Interviewer: What is the target, and where does the binder sit?

Designer: It is a 4-alpha-L-fucosyltransferase from Enterobacterales, or possibly one domain of it. The site is a mostly helical, hydrophobic patch bordered by positively charged side chains.

Interviewer: The target sequence is: MSTVHICPLDKFIPSFIEFVNEKFDPYEHTFWVYGDKVRFALPPADNVHYLGADLFGNVKPTLKLMKAIQRHDRVILHSFHGIKMALLLLLTPWVLKKCYWFIWGGDLYQYQIGKRNFKWRLTELLRRLAIKRIGNFVTYIKGDYELAKKWYGCAGQWHECLLYTSNVYKKNVIDERAAGEDGKTTILLGNSADPTNNHFSAFDILETYKNENIELVVPLSYGNKRYAAEVVAEGTRRFGEKFVPLTDFMPFQHYLTLLGKVDIAVFNHHRQQAMGNTISLLGLKKTVFLNPGTTQWDFFQEKDIQVLDLQTFSLRSLSAAEKHDNEQKIEAYFSAENLTAQLKAVFTS

The starting design, an 88-residue minibinder, is: MSEEERERREEERFEIFEELLEQLNKLLDLIDEYDDGDDDGGDEERRRRFRREFKENLEKLKELFKRFIELMIREIAEDDDDDDDDDD

Modelled complex:
């Protein structure tokens, strides 16, 4: 069965194309890519087509794409975010039933967090018209599919799939002796200087423990610099020398060393975010506190992966048996083998 | 259908789609300009001008869309009966 992929170029798209061409039949797949090909190199393959810097960047390639999506058995939308994609789909509405929306997160949550200007309102009107008729919704987080149904009124089929090789957990070697042996509890709070980390309400929870032997490590090197400064000021005021803000860029190997020292991680997001960080920490046998009532919380409950309720926070750590069980489940579910099987199910549906 | 007629139809589809994209970009620029401007909550002349220009641009876009869809449907039908093509 033949498949057309429409791909906004991003760091994980070239590796996805290479993976599909290696593990599946390249004659059954074509990839129509747009974006910055200087930043992200296109794989050299006969089944890869460049549309330009933007979806409608070049007339002739776009016309060829519009013909291709009508003739092929399946159309995979790698995210669905902008007004131009909505217009493409609404120009060919009979294609929508054979479309597969690979949900990235931001494209879904645009409903909730988008700026309410005229462009957003028009985009969401057009996207809703298309989403209601999309036949297939693809994500490993079932709760995000349920939100698409709730917000957009869609009735398409859900497909459980990890989507990309970037979602495959790779076991990292760290020094297991790095954590907690001196009676000090190292707490990681959040993943960035994005306000959705909700640092201040997390401080309210953690302040009860400020007199305990703790260290509060707060990554703030990516995101809003003004917000980061506010977090630093308040964290220093409440926790003093126990507060350790990380405001400078950190190479990946230094970040792994930091993760090795962590006993407890706290992610106070009120929607699914920081899944990569959470998965990495669980695979490193760390204890993670999350908010219940989010789609990521529900995902971990469904997989019987132990995460703790932030709203009943304590300096409690999971048992060694629980940590080992988590590690095994993370390695099994977020594997290249599972990704391959899930993509096979999508490509044969 | 002659090869000359096929080339003429392909050129027509290209030209109409090019006009469609140009008109679409004009509409998106109008929207971006409106969203970027200060709205003091009471500038009814600015809102009225935007609605008028938006409506005018939208009508042009709808006509181009209609013409393009008609050509695209013909192309699909012709590809289903493509015994007319040279066997390349």
């Amino acid at each position: 069965m033949s498949t057309v992929h429409i791909c906004p170029l991003d760091k994980f798209i070239p590796s996805f194309i290479e993976f599909v061409n290696e593990k599946f039949d390249p004659y059954e797949h074509t990839f129509w890519v747009y974006g910055d090909k200087v930043r992200f190199a296109l794989p050299p393959a006969d089944n890869v087509h460049y549309l330009g810097a933007d979806l409608f960047g070049n007339v002739k390639p776009t016309l060829k794409l519009m013909k291709a999506i009508q003739r092929h058995d399946r159309v995979i939308l790698h995210s669905f975010h902008g007004i131009k994609m909505a217009l493409l789909l609404l120009l060919t509405p009979w294609v929508l039933k054979k479309c597969y929306w690979f949900i990235w997160g931001g494209d879904l949550y645009q409903y909730q967090i988008g700026k309410r200007n005229f462009k957003w309102r028009l985009t969401e009107l057009l996207r809703r018209l298309a989403i209601k008729r999309i036949g297939n919704f693809v994500t490993y987080i079932k709760g995000d599919y349920e939100l698409a149904k709730k917000w957009y009124g869609c009735a398409g089929q859900w497909h459980e799939c990890l989507l990309y090789t970037s979602n495959v957990y790779k076991k990292n070697v760290i020094d297991e002796r790095a954590a907690g042996e001196d009676g000090k509890t190292t707490i990681l709070l959040g993943n960035s200087a994005d306000p959705t980390n909700n640092h201040f309400s997390a401080f309210d929870i953690l302040e009860t423990y400020k007199n305990e032997n703790i260290e509060l490590v707060v990554p703030l090197s990516y995101g809003n610099k003004r917000y980061a400064a506010e977090v630093v000021a308040e964290g220093t005021r409440r926790f003093g020398e126990k507060f350790v803000p990380l405001t400078d860029f950190m190479p990946f190997q230094h970040y792994l060393t930091l993760l090795g020292k962590v006993d407890i991680a706290v992610f106070n997001h009120h929607r699914q975010q920081a899944m990569g960080n959470t998965i990495s920490l669980l695979g490193l046998k760390k204890t993670v506190f999350l908010n219940p009532g989010t789609t990521q919380w529900d995902f971990f409950q469904e997989k019987d992966i132990q995460v703790l309720d932030l709203q009943t926070f304590s300096l409690r750590s999971l048992s060694a048996a629980e940590k080992h069980d988590n590690e095994q489940k993370i390695e099994a579910y977020f594997s290249a083998e599972n990704l391959t099987a899930q993509l096979k199910a999508v490509f044969t549906s | 259908m002659s090869e000359e007629e096929r080339e003429r139809r392909e050129e027509e589809r290209f030209e109409i789609f090019e006009e469609l994209l140009e008109q679409l970009n004009k509409l998106l620029d109008l929207i971006d300009e409106y969203d970027d401007g200060d709205d003091d909550g009471g500038d009814e002349e600015r809102r009225r001008r935007f609605r008028r220009e938006f409506k005018e641009n939208l009508e042009k876009l709808k006509e181009l869309f209609k013409r393009f869809i008609e050509l695209m449907i013909r192309e699909i039908a012709e590809d289903d009966d493509d015994d007319d093509d040279d066997d390349d």

What kind of evidence do we have?

Designer: Structures and binding changes alike are computed predictions, not observations. Each candidate is made from the best design so far, the reference, and compared with it. Mutations are always in the binder.

Interviewer: Does R13L+F17R+I69V give better affinity than the starting design?

Designer: On the binder's first helix, Arg13 grazes target Leu63, while Phe17 lies against target Val59, Thr62, Leu63 and Met66. On the second, Ile69 meets target Leu91. Predicted affinity is far poorer, with no reliable placement of the binder. Putting arginine's charge into a hydrophobic patch is a plausible cause, though it isn't tested alone.

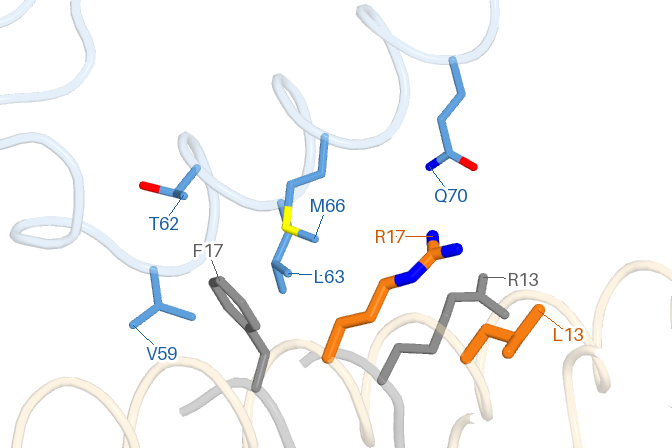
F17R and R13L near target Val59, Thr62, Leu63 and Met66, with old side chains gray, new ones orange and target residues blue. Here and below, any dashes link polar atoms that lie close in one sampled model; only those that persist from model to model count as bonds in the text.

Interviewer: Does F50M+F54L favour or disfavour binding?

Designer: Both phenylalanines, on the second helix, rest against target Phe118. The pair is predicted to disfavour binding heavily. Leu54 keeps that contact but Met50 loses it, and gains elsewhere don't compensate. Aromatic rings may enclose the target's ring better than these replacements do.

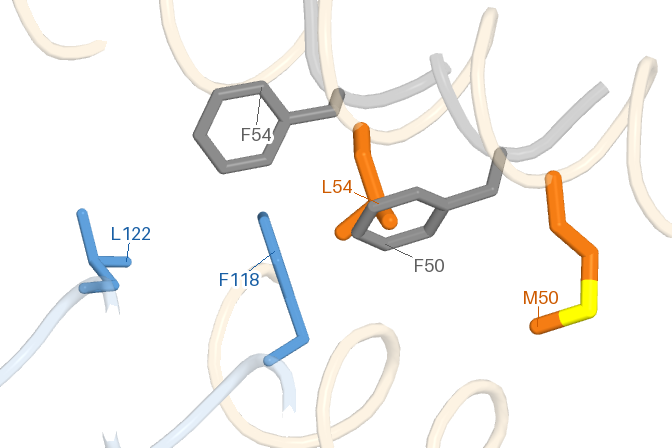
F54L and F50M beside target Phe118 and Leu122.

Interviewer: Is the F65V+F68K+D79E candidate a stronger binder?

Designer: Along the second helix, Phe65 touches target Leu91, Phe68 covers target Leu63 and Met66, and Asp79 forms a salt bridge with target Arg71. It is modelled as much weaker. None of the replacements holds a contact, and binder Glu75 loses its bridge to target Lys67. Lost hydrophobic packing and lost charge pairing probably both matter.

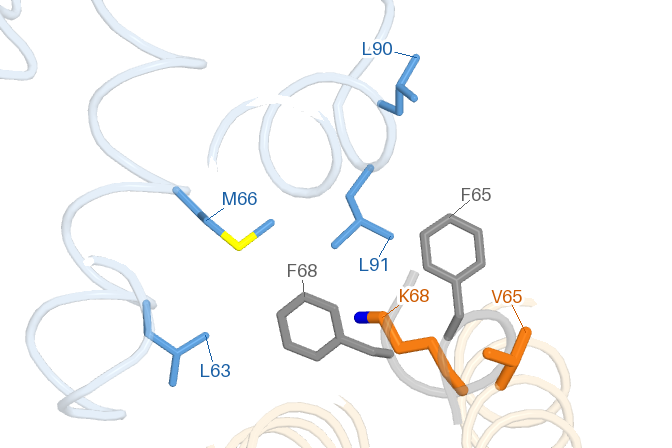
F68K and F65V with target Leu63, Met66, Leu90 and Leu91.

Interviewer: Would L28S+E75D be a step backward?

Designer: Leu28, on the first helix, sits against target Ile83 and Lys84, and Glu75 pairs with target Lys67. Yes, predicted binding worsens sharply, and no dependable complex emerges. Serine offers little hydrophobic surface and aspartate has less reach than glutamate, so either could be responsible.

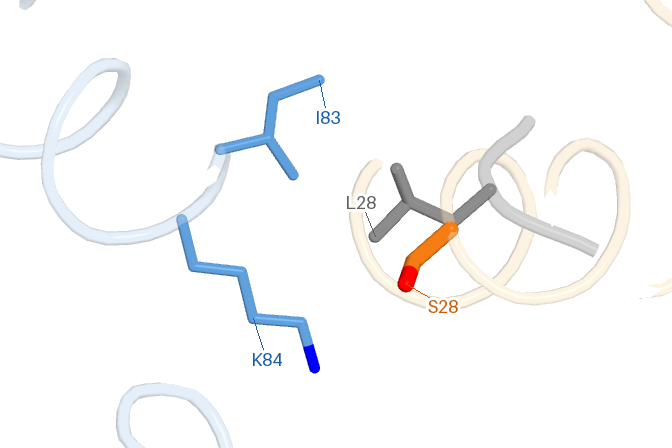
L28S next to target Ile83 and Lys84.

Interviewer: How does E18L+L24Q+E75D affect recognition of the target?

Designer: On the first helix, Glu18 touches target Val59, and Leu24 meets target Phe56 and Leu87. Glu75 supplies the bridge to target Lys67. Predicted recognition suffers badly, leaving the binder's position uncertain. Polar glutamine may suit its oily neighbours poorly, but E75D recurs here and is also suspect.

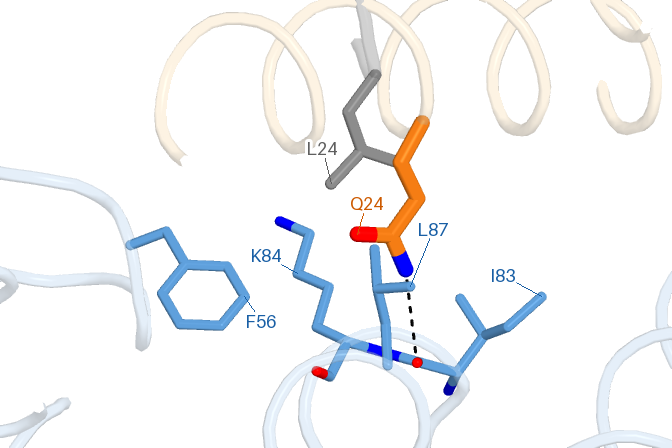
L24Q among target Phe56, Ile83, Lys84 and Leu87.

Interviewer: Does L24F+I31V give better affinity than the reference?

Designer: Leu24 contacts target Phe56 and Leu87, and Ile31, further along that helix, contacts target Phe118 and Lys119. Yes, computed affinity is better, and this becomes the reference. Phe24 lies against target Ile83 and Leu87, while Val31 keeps isoleucine's partners. Elsewhere, binder Phe17, Leu20 and Phe65 gain target Phe56, Leu91 and Leu87 respectively, though Leu21 loses target Val59 and Tyr34 loses target Phe118. The larger ring may fill this hydrophobic stretch better, but neither mutation can be credited alone.

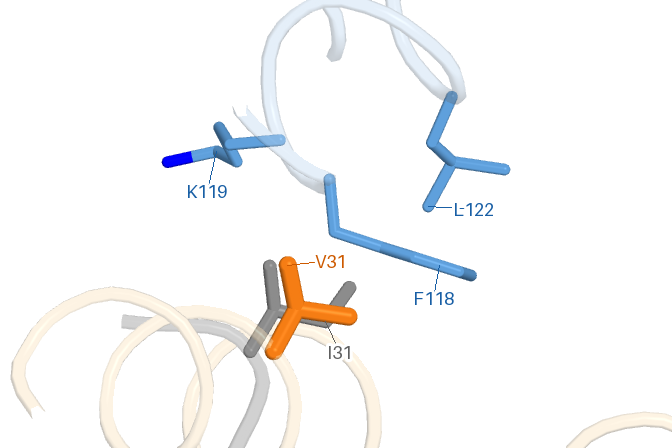
I31V beside target Phe118, Lys119 and Leu122.

Interviewer: Comment on whether F14R+N57D+F65Y favours binding.

Designer: Phe14, on the first helix, touches target Val59, Lys60 and Leu63. On the second, Asn57 has no regular partner, and Phe65 meets target Leu87, Leu90 and Leu91. The set favours binding in the prediction, so all three carry into the new reference. Tyr65 stays against target Leu90 and Leu91 and adds a hydrogen bond to the Leu90 backbone. Arg14 retains target Lys60 and Leu63, and Asp57 stays clear. Tyrosine's hydroxyl may anchor the ring, although its contribution isn't isolated.

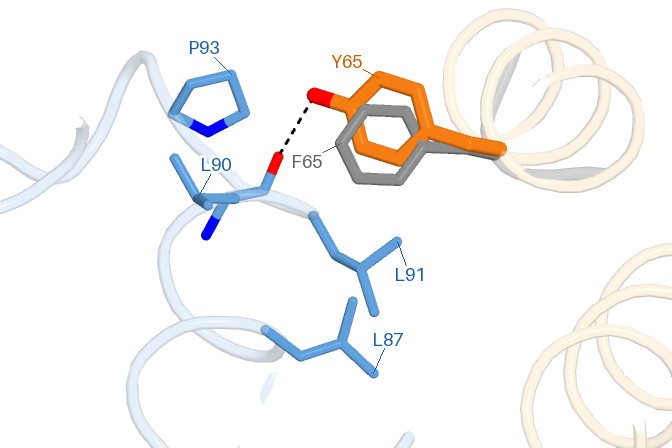
F65Y with target Leu87, Leu90, Leu91 and Pro93.

Interviewer: Is L27P+F54Y+I69V a stronger binder?

Designer: Leu27, on the first helix, brushes target Leu122. Phe54 rests on target Phe118 and Leu122, and Ile69 on target Leu91 and Trp94. No, it is expected to be far weaker, and has no trustworthy bound arrangement. Proline probably disrupts the helix, though the added hydroxyl and the smaller valine could also cost something.

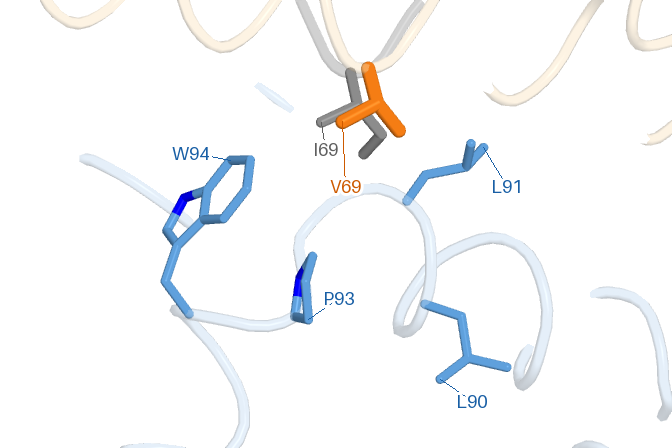
I69V near target Leu90, Leu91, Pro93 and Trp94.

Interviewer: Would V31G+M72Y set the binder back?

Designer: Val31 contacts target Phe118 and Lys119, and Met72, on the second helix, contacts target Trp94. Yes, modelled binding worsens. Tyr72 touches target Met66, Thr92 and Trp94 and hydrogen-bonds to the Met66 backbone, but Gly31 only skims target Phe118, and binder Leu28 loses target Lys119. Glycine removes packing and tends to loosen helices, which may outweigh anything tyrosine adds.

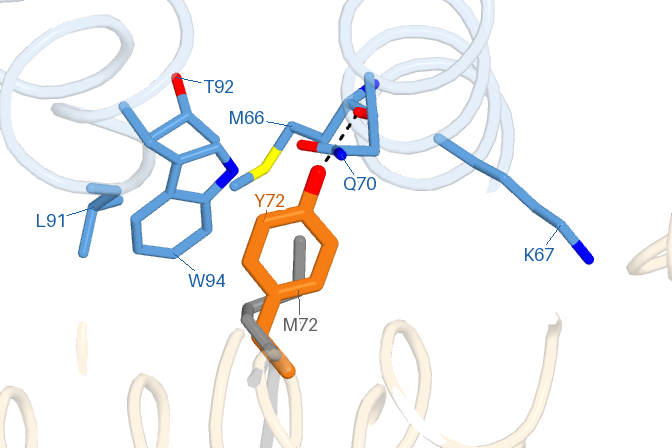
M72Y among target Met66, Thr92 and Trp94.

Interviewer: Help me understand what R13I+L61F does to recognition.

Designer: In this reference, neither Arg13 nor the second helix's Leu61 consistently reaches the target. Predicted recognition looks essentially the same, so the reference stays. Ile13 grazes target Leu63 and Phe61 settles against target Leu87. An added contact evidently needn't bring an advantage.

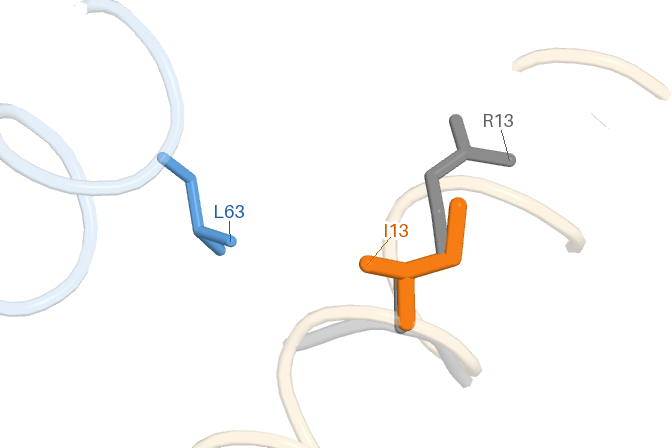
R13I beside target Leu63.

Interviewer: Does L27I+L58A+I76M improve affinity?

Designer: Leu27 lightly touches target Leu122. On the second helix, Leu58 has no lasting contact, and Ile76 meets target Gln70 and Trp94. No, predicted affinity is about equal, and nothing is kept. The replacements repeat that contact pattern, so flexible methionine seems an adequate substitute for isoleucine here.

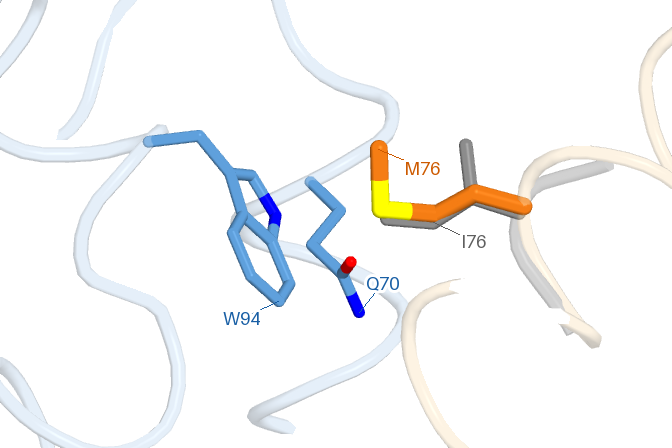
I76M with target Gln70 and Trp94.

Interviewer: Does D38V+D80A favour or disfavour binding?

Designer: Asp38 is in a loop and Asp80 in the second helix, and neither engages the target. The pair does neither in the prediction and isn't adopted. Valine and alanine also find no partner, so these charges probably matter little to the interface.

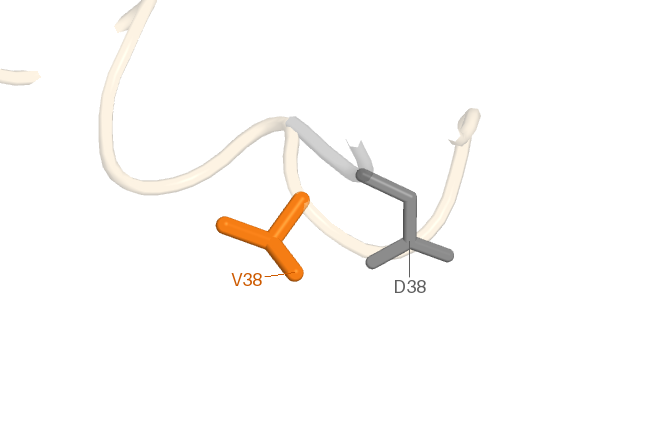
D38V, with no target residue close enough to be drawn.

Interviewer: Does the E3R+I76M candidate bind more strongly?

Designer: Glu3, early in the first helix, is off the interface, while Ile76 touches target Gln70 and Trp94. No, it is predicted to bind about as well, and the reference stands. Met76 keeps those partners and Arg3 finds none, which likely explains why reversing the charge is tolerated.

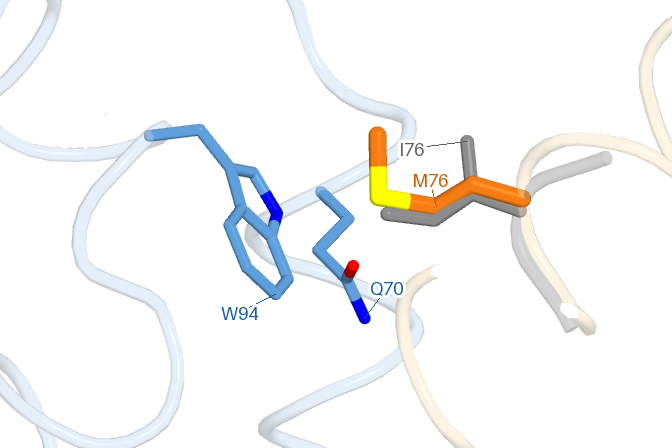
I76M next to target Gln70 and Trp94.

Interviewer: Would L27I+M72S+I76M be a step backward?

Designer: Leu27 skims target Leu122, Met72 leans on target Trp94, and Ile76 on target Gln70 and Trp94. No, the prediction is more like standing still, so we keep the reference. Those contacts persist, even with Ser72, and binder Ile69 gains target Pro93. Position 72 apparently doesn't require a large hydrophobic side chain.

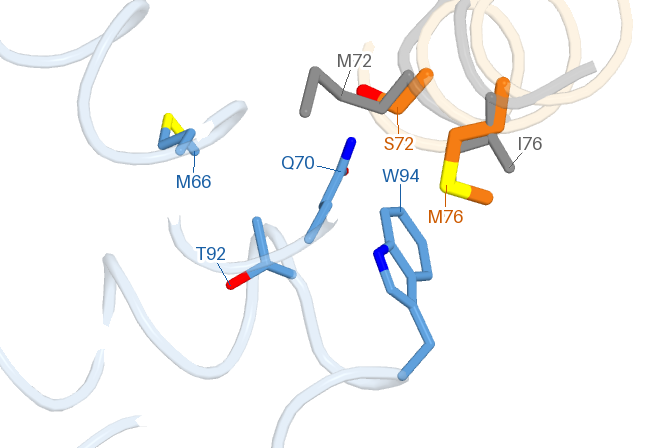
I76M and M72S near target Met66, Gln70, Thr92 and Trp94.

Interviewer: What is the effect of F17Q+F24Y on recognition?

Designer: Phe17 spans target Phe56, Val59, Thr62, Leu63 and Met66, and Phe24 covers target Ile83 and Leu87. Computed recognition suffers greatly, and the binder has no convincing placement. Both mutations bring polar groups to hydrophobic surfaces, where they would probably shed water without gaining good hydrogen bonds. Their effects can't be separated.

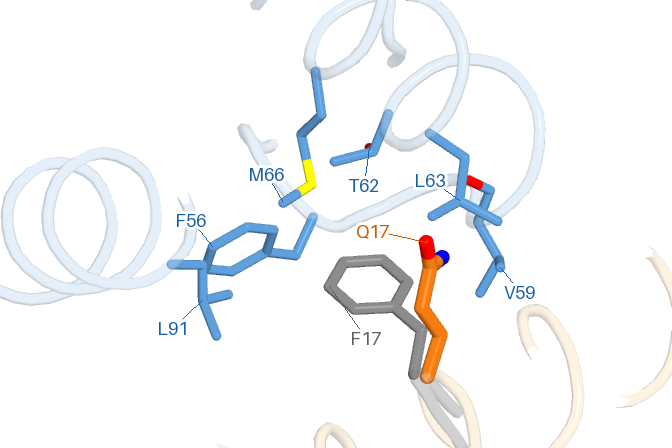
F17Q, laid onto the earlier design's pose, with target Phe56, Val59, Thr62, Leu63 and Met66.

Interviewer: Does E56I+I76M give better affinity than the reference?

Designer: Glu56, on the second helix, has no stable target partner, and Ile76 meets target Gln70 and Trp94. No, modelled affinity is about equal, and neither is retained. Ile56 stays out of contact, while Met76 holds only target Trp94, suggesting that touching target Gln70 is dispensable.

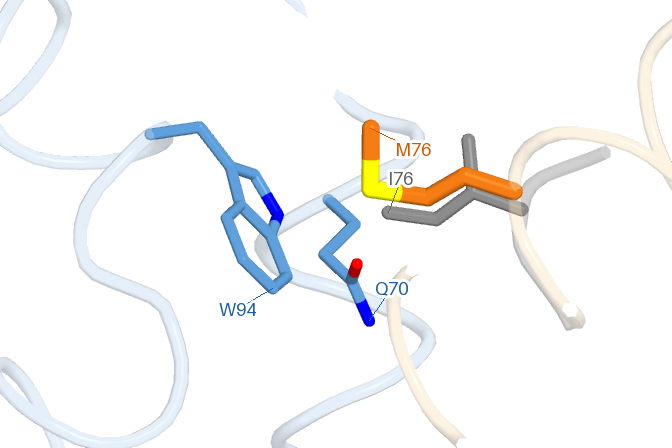
I76M alongside target Gln70 and Trp94.

Interviewer: Does E12L+E18I favour binding?

Designer: On the first helix, Glu12 makes no regular contact and Glu18 rests against target Val59. The pair is predicted neither to help nor to hurt, leaving the reference unchanged. Leu12 remains unengaged and Ile18 keeps target Val59. Glutamate's carbon chain may already provide the packing available there.

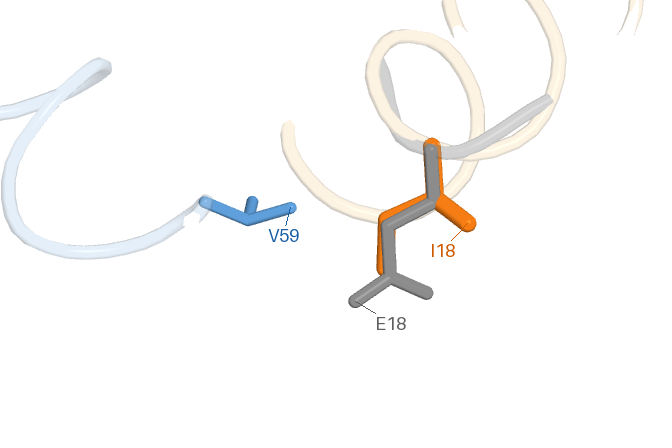
E18I beside target Val59.

Interviewer: Which design comes out best overall?

Designer: The one carrying F14R+L24F+I31V+N57D+F65Y. It is predicted to bind far better than the start, with a confidently modelled interface.

Its sequence is: MSEEERERREEERREIFEELLEQFNKLLDLVDEYDDGDDDGGDEERRRRFRREFKEDLEKLKELYKRFIELMIREIAEDDDDDDDDDD

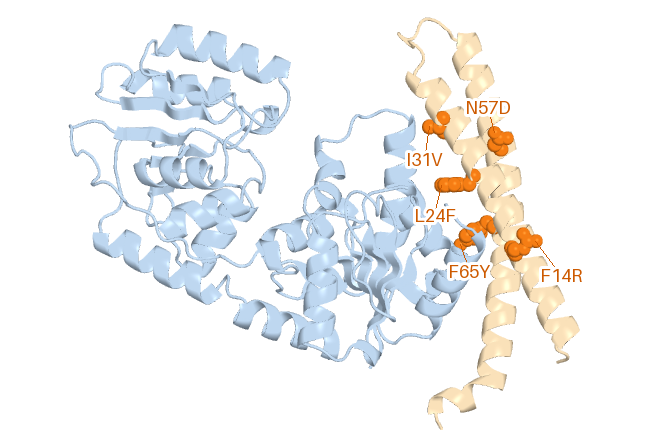
The whole final complex, with the target pale blue, the binder pale orange and side chains that differ from the start as orange spheres.

Interviewer: So what does this target want from a binder?

Designer: The predictions favour broad hydrophobic coverage by both helices. On the first, that means Phe17 on the patch around target Val59 and Leu63, Phe24 and Leu28 by target Ile83, and a branched residue at 31. On the second, it means aromatic Phe50 and Phe54 at target Phe118, Phe68 and Ile69 around target Leu91, and Tyr65, which both packs and bonds to the target backbone. At the edges, binder Asp32 and Glu75 pair with target Lys119 and Lys67.

Binder positions 18, 72 and 76 tolerate the substitutions seen in the neutral candidates, and changes away from the interface seem to offer little. Because the mutations come in groups, individual roles remain inferences. Still, the predictions argue against making the hydrophobic core charged or strongly polar, removing its aromatic rings at 17, 50, 54, 65 and 68, shortening Glu75, or putting proline or glycine into the contacting helices.